Researcher: The target is a FixH family protein from Pseudomonadota: MIAAALISFSSAACAADADRSQDYRFEVVDQPVAVSAHSEFDVKLTKTSTGQPVENAQITQSRLEMTMTRPPQYKSATPGPTSTEMGGEVKLVGTPSPGLYRLMGDVSMPGTWKLGIVATVPGEAQPVEGTATFKAGR

The starting minibinder is: GVYSFEAEDGDDKLTGEVDFGAEDEDFKPEKNDDGTITAYLLAFNDKTGKLTPAEITAKLESVDDDDISFKKDSVKLNLLDDNKTADATLKKN

Predicted starting complex, target first:
Amino acid sequence: MIAAALISFSSAACAADADRSQDYRFEVVDQPVAVSAHSEFDVKLTKTSTGQPVENAQITQSRLEMTMTRPPQYKSATPGPTSTEMGGEVKLVGTPSPGLYRLMGDVSMPGTWKLGIVATVPGEAQPVEGTATFKAGR
Amino acid sequence: GVYSFEAEDGDDKLTGEVDFGAEDEDFKPEKNDDGTITAYLLAFNDKTGKLTPAEITAKLESVDDDDISFKKDSVKLNLLDDNKTADATLKKN
Repeated sequence: MIAAALISFSSAACAADADRSQDYRFEVVDQPVAVSAHSEFDVKLTKTSTGQPVENAQITQSRLEMTMTRPPQYKSATPGPTSTEMGGEVKLVGTPSPGLYRLMGDVSMPGTWKLGIVATVPGEAQPVEGTATFKAGR
Repeated sequence: GVYSFEAEDGDDKLTGEVDFGAEDEDFKPEKNDDGTITAYLLAFNDKTGKLTPAEITAKLESVDDDDISFKKDSVKLNLLDDNKTADATLKKN
């Protein structure tokens, strides 16, 4: 009784309350993403344990972010800080195939961008959070 | 080569550096079909004390492996946060 209850209880109870985000992977496919005020790009959502696409997720938040830092090879003649951030919200505009979510947002310059996503996934009690990095180019 | 730039947008003075030979994907310059070169950079605003993301465009006069020259009065700085454009000057470091 006690040994079976401990094994079952600790596994099931902890998993039910835990952040399940690490069971999922977000990936921006088909890089580089175009530089545009209305750039469309696809995010693939998969379950890491199976590699299977996750259908019918509901994206509740999605946001782009980019930090740009002065190259270290420049002489530091220019005063002030060494980096700045830019970004904005993106919106879902389509689901082109199972596990793919087409987003649209302001990808204002080339470089490395970070996409943050919060989604509800069928079968999960808590929202799933993830990030993906991607290259934007011309 | 690395250049220092200066520009004015009304009362604001904008300064910074740009490398037209950069290989970094985030800063790699692009030669355009119309004879201009475009590079992305961070402009320091001396009034606000902040860095502003910007695009600099200049018309090429000559390009040599060792040297690049630009047409006079062709250097434009575009501030990406509000799409304002300012005339700029370049000085090779």

Modeller: All structures and outcomes here are computed predictions, with no experimental confirmation.

Researcher: The binder's F44, on strand 4, rests against target residues T78 to P81, while its loop residue D81 has no steady contact. What happens to binding with F44D and D81N?

Modeller: It probably improves, making this the baseline. D44 forms a salt bridge with the target's R70, and N81 grazes its E85 and M86. The charge pair plausibly helps, though neither mutation is isolated.

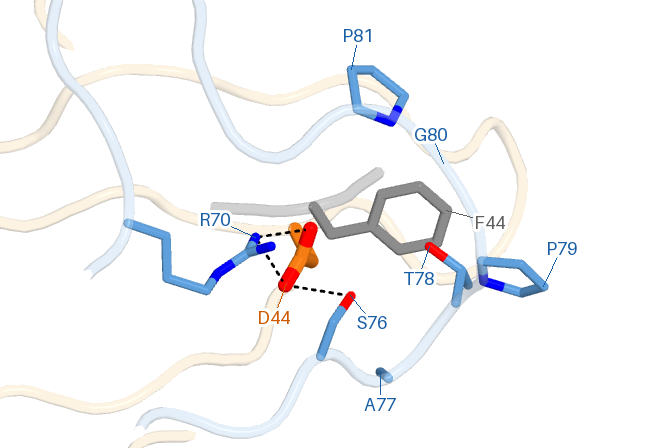
F44D is shown near target R70 and S76 to P81, with the old side chain gray, the new orange and the target blue. Here and below, any dashes link polar atoms that lie close in one sampled model; the text follows the consensus of the predictions, so the two can differ.

Researcher: Binder E30, on strand 3, just reaches target R138. How does E30Y alter recognition?

Modeller: Predicted recognition is about unchanged, so the baseline stays. Tyrosine lies against R138, perhaps trading charge attraction for comparable packing.

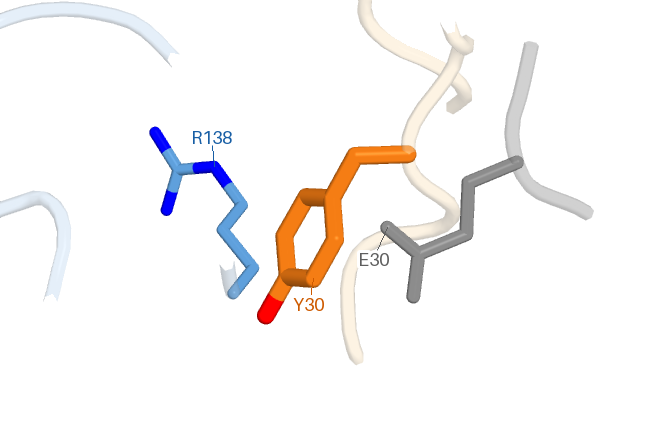
E30Y is shown beside target R138.

Researcher: Binder E17, on strand 2, touches target Y74 and hydrogen-bonds to the K75 backbone. Loop residue L80 contacts target M86 and M109. Are E17K and L80I worth keeping?

Modeller: No, predicted binding declines. K17 keeps Y74 but loses the hydrogen bond, and I80 meets target S108 instead of the methionines. Either loss could matter.

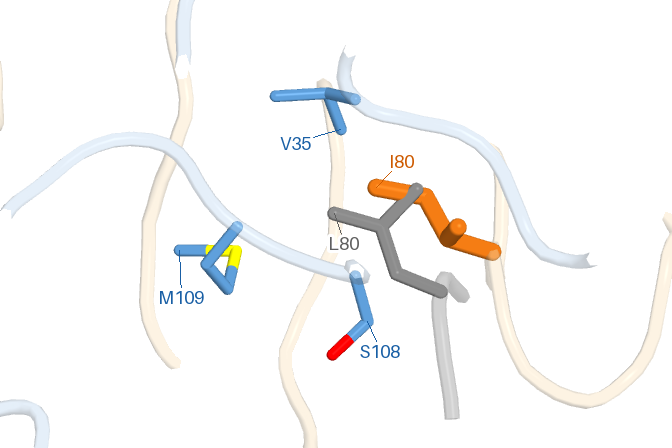
L80I is shown near target V35, S108 and M109, with the old binder laid onto the new pose.

Researcher: Binder E55, on strand 5, forms a salt bridge with target R138. Is binding preserved, improved or reduced following E55M?

Modeller: Reduced, in the prediction. Methionine only brushes R138, and binder L80 leaves target M86. Losing the charge pair is the likely cost.

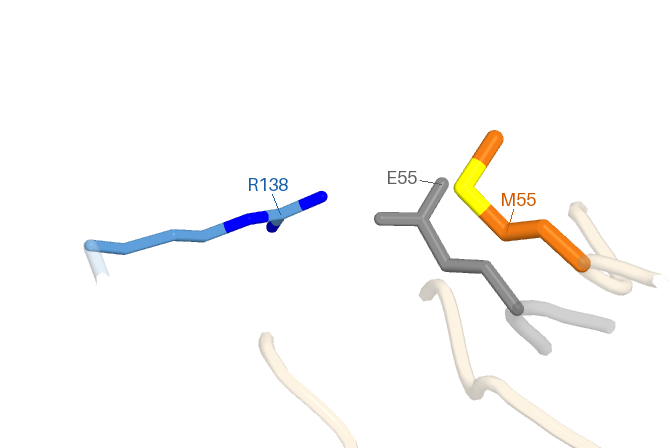
E55M is shown beside target R138.

Researcher: Binder L41, on strand 4, grazes target M68. How would you classify the effect of L41E?

Modeller: Predicted binding is greatly decreased, with no reliable placement of the binder. Its neighbours 40 and 42 face the target, so 41 may point inward, where a charge could disrupt the fold.

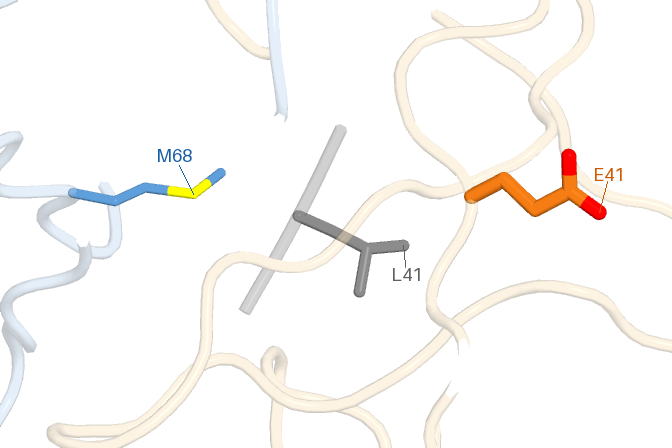
L41E is laid onto the earlier pose, near target M68.

Researcher: Binder loop residue D26 skims target P110 to T112, and D44 pairs with target R70. What's the verdict on D26H with D44L?

Modeller: Unfavourable, with weaker predicted binding. H26 meets target M66 and G111, and L44 meets target T78. These contacts apparently fail to repay the lost salt bridge.

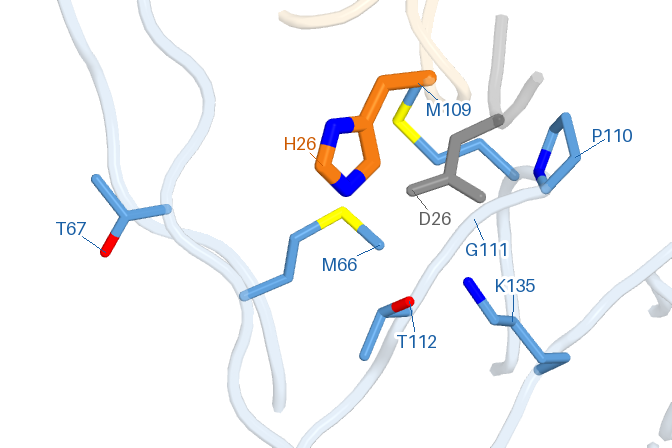
D26H is shown near target M66 and M109 to T112.

Researcher: Binder P53, on strand 5, sits against target T84 and M86, while E17 holds target Y74 and K75. What happens with E17K and P53Y?

Modeller: Binding probably deteriorates sharply, and no dependable complex emerges. Tyrosine may be too bulky for proline's place, but E17K could contribute.

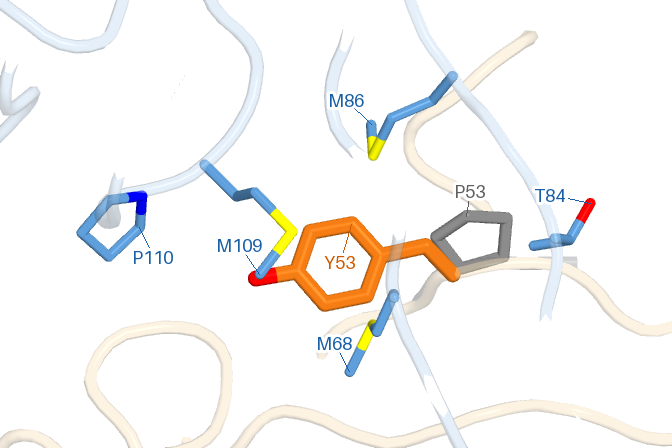
P53Y is laid onto the earlier pose, near target M68, T84 and M86.

Researcher: How do E17Q, at that same Y74 and K75 contact, and N81I, where the binder grazes target E85 and M86, alter recognition?

Modeller: Modelled recognition worsens. Q17 keeps both contacts, while I81 has no steady partner and binder L80 loses target M86. Either the lost charge or the altered loop could be responsible.

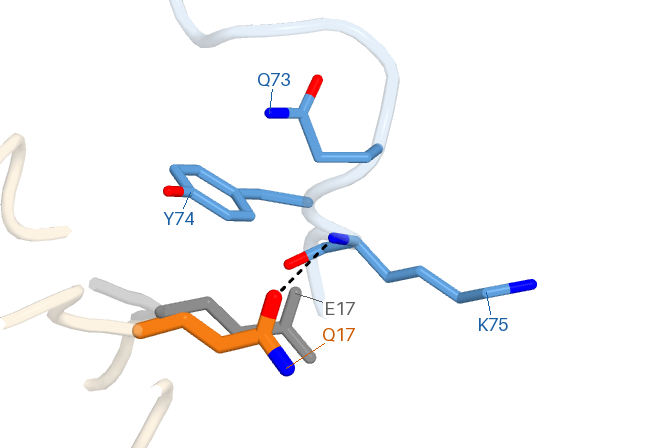
E17Q is shown beside target Q73, Y74 and K75.

Researcher: Binder L42, on strand 4, lies along target M68, T69 and R70, the arginine that binder D44 pairs with. Are L42P and D44F worth adopting?

Modeller: No, binding is expected to decline. P42 loses T69, and F44 exchanges the salt bridge for target T78 and P79. Proline, lacking a backbone NH, may also weaken the strand.

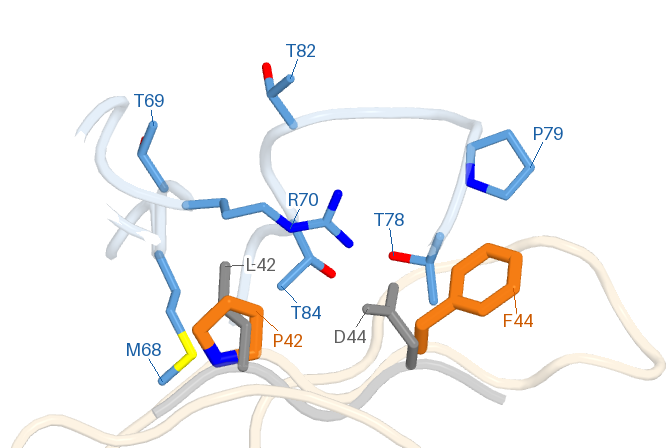
L42P and D44F are shown near target M68 to R70, T78 and P79.

Researcher: Binder L51, on strand 5, spans target P81 to T84, and D26 skims target P110 to T112. Is binding preserved following D26N and L51P?

Modeller: It is predicted to fall. N26 gains target M109 and a hydrogen bond to the P110 backbone, but P51 retains only target P81. The lost leucine packing probably outweighs those gains.

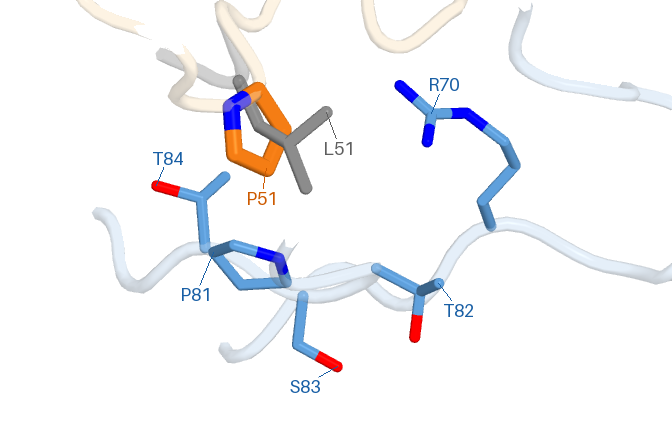
L51P is shown near target R70 and P81 to T84.

Researcher: Binder T15, on strand 2, brushes target A77. How would you classify T15V together with L51Q, again opposite target P81 to T84?

Modeller: As a large predicted decrease, with no trustworthy arrangement to read contacts from. Polar glutamine may replace leucine's packing poorly, though T15V could share the blame.

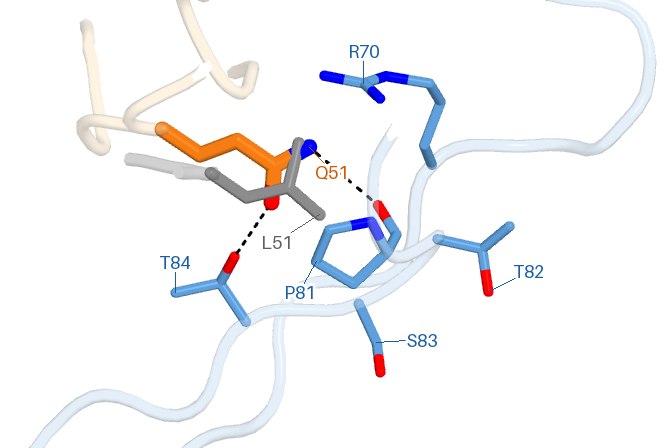
L51Q is shown near target R70 and P81 to T84.

Researcher: Binder loop residue F27 rests on target M68. What's the verdict on F27V plus L51W, which replaces that same leucine?

Modeller: Strongly unfavourable for predicted binding, and the binder's placement is uncertain. Tryptophan may crowd the site, while valine may fall short of M68.

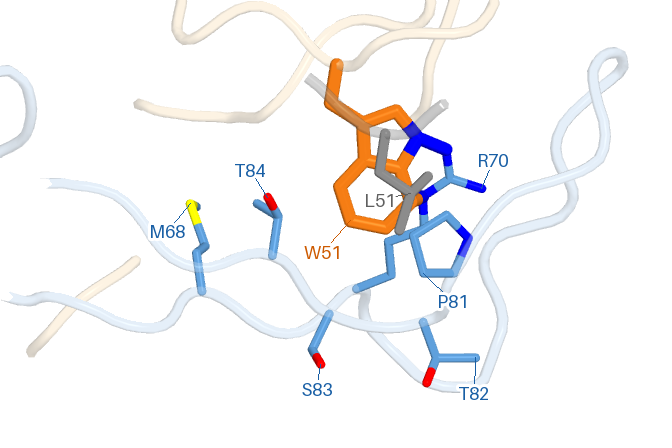
L51W is shown near target M68, R70 and P81 to T84.

Researcher: Binder L41 grazes target M68, and E55 pairs with target R138. What happens with L41Y and E55D?

Modeller: Binding probably deteriorates greatly, leaving no credible docking. Tyrosine might strain the binder's interior, and the shorter aspartate might miss R138.

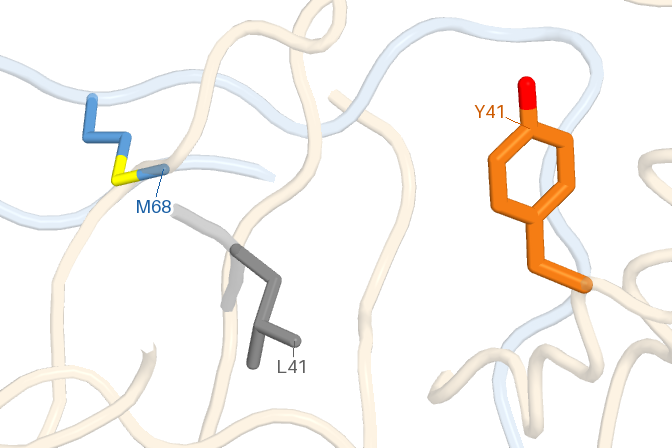
L41Y is laid onto the earlier pose, near target M68.

Researcher: Binder E30 just reaches target R138, and N83, on strand 9, has no steady partner. How do E30Y and N83K alter recognition?

Modeller: Predicted recognition improves, and both join the baseline. Y30 lies against R138, and K83 forms a salt bridge with target D106. Since E30Y alone is neutral, the gain likely comes from K83 or the combination.

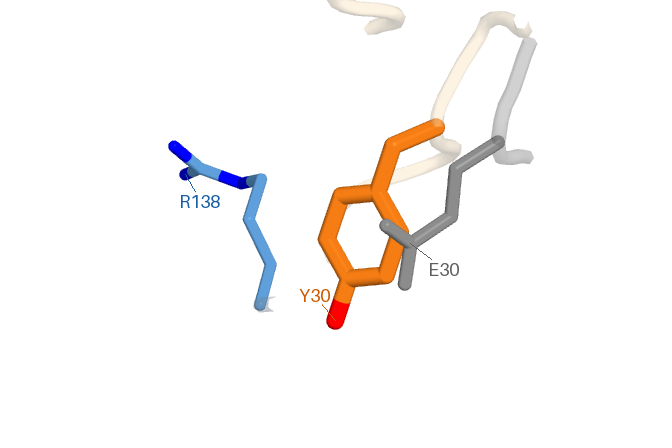
E30Y is shown next to target R138.

Researcher: Binder L41 still only grazes target M68. Is L41I worth keeping?

Modeller: Yes, predicted binding improves, so it enters the baseline. I41 also just grazes M68, but binder E17 and D19 gain contacts with target Y74, and Y30 with target P110. Isoleucine favours strands and may help indirectly by settling the sheet.

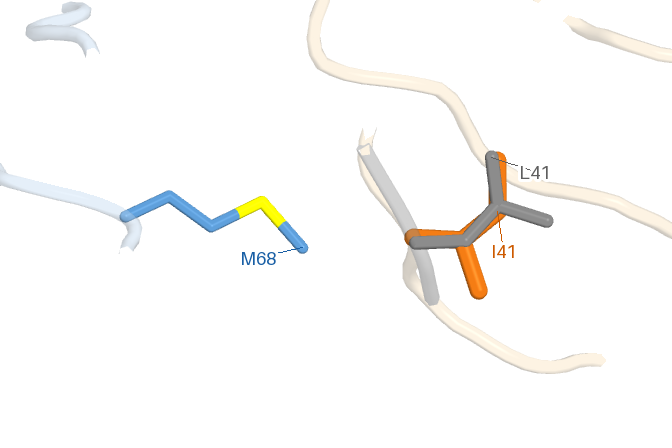
L41I is shown near target M68.

Researcher: Binder Y30 now covers target P110 and R138, and D44 pairs with target R70. Is binding preserved, improved or reduced following Y30E and D44Y?

Modeller: Greatly reduced, as modelled. E30 forms a salt bridge with R138 but loses P110, and Y44 trades R70 for target T78 to G80. Both losses may count.

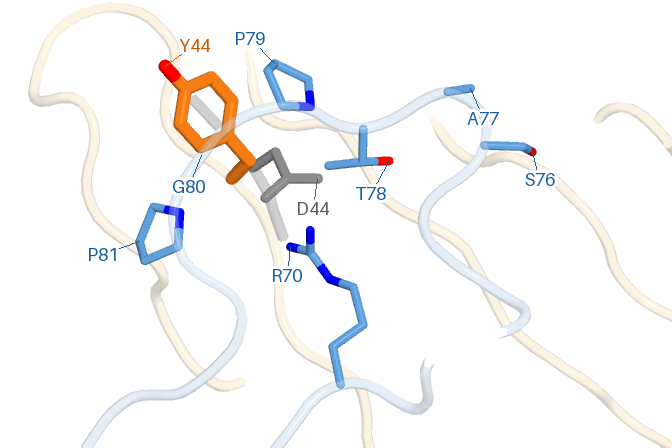
D44Y is shown near target R70 and S76 to P81.

Researcher: Binder A43, on strand 4, has no steady target contact. How would you classify A43V?

Modeller: Predicted binding is decreased. Valine makes no steady contact either, so direct contacts don't explain it. Its bulk may shift the sheet: despite gains elsewhere, binder Y30 loses target P110, and binder T38 loses target R138.

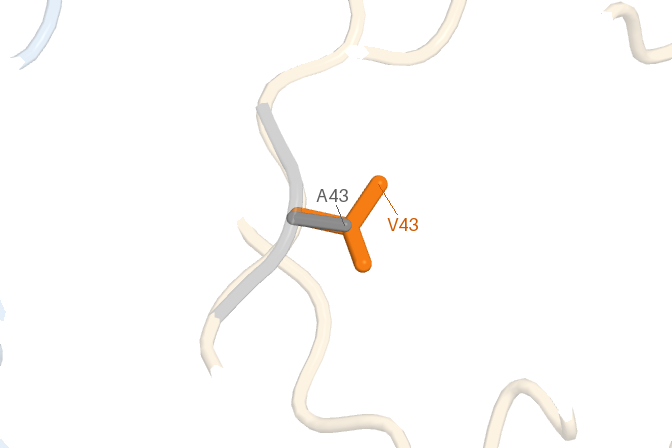
A43V is shown with no target residue close enough to draw.

Researcher: Binder F27 now rests on target P71, while N78, on strand 8, has no steady partner. What's the verdict on F27N with N78E?

Modeller: Favourable: predicted binding improves, and both join the baseline. N27 only brushes P71, E78 remains without a partner, and binder L80 gains target M109. These contacts don't clearly explain the improvement.

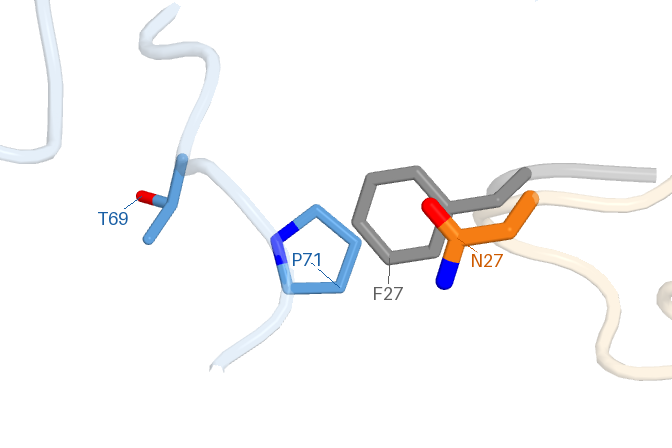
F27N is shown near target T69 and P71.

Researcher: Binder Y30 covers target P110 and R138, and I41 skims target M68 and Y74. What happens with Y30E and I41L?

Modeller: Binding probably deteriorates sharply. Binder E30 and E55 form salt bridges with R138, but N32 and Y40 lose hold of it, and E30 misses P110. L41 grazes only M68. Charge pairing may not replace that packing, though undoing the helpful isoleucine could also matter.

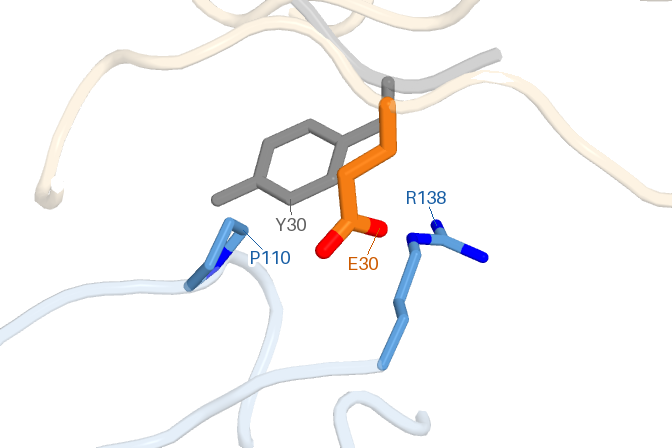
Y30E is shown beside target P110 and R138.

Researcher: Which design is best overall?

Modeller: The one carrying F27N, E30Y, L41I, F44D, N78E, D81N and N83K. Its interface is confidently modelled, and it is predicted to bind far better than the start: GVYSFEAEDGDDKLTGEVDFGAEDEDNKPYKNDDGTITAYILADNDKTGKLTPAEITAKLESVDDDDISFKKDSVKLELLNDKKTADATLKKN

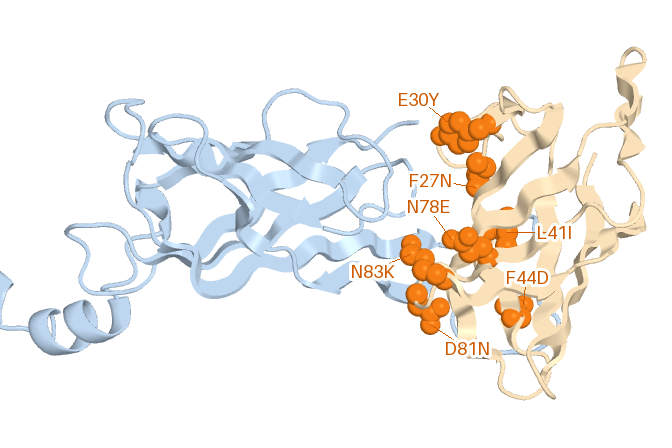
The final complex shows the target in pale blue, the binder in pale orange and the changed side chains as orange spheres.

Researcher: What does this target want from a binder?

Modeller: The predictions favour a nonpolar centre supported by matched charges. Binder Y40, L42, L51, P53 and L80 cover the target's M68, M86, M109 and nearby residues. Aspartate at binder position 44 pairs with target R70, and lysine at 83 with target D106. Binder E17 and D19 hold the target's loop at Y74, while binder Y30, N32, T38 and Y40 surround target R138. Behind these contacts, isoleucine suits binder position 41, and alanine does better than valine at 43.

The predictions argue against glutamate at 41 and methionine at 55. They also disfavour designs that replace the binder's E17, D44 or L51, put proline at 42, or put tyrosine at 41 or 53, although that evidence comes from paired mutations.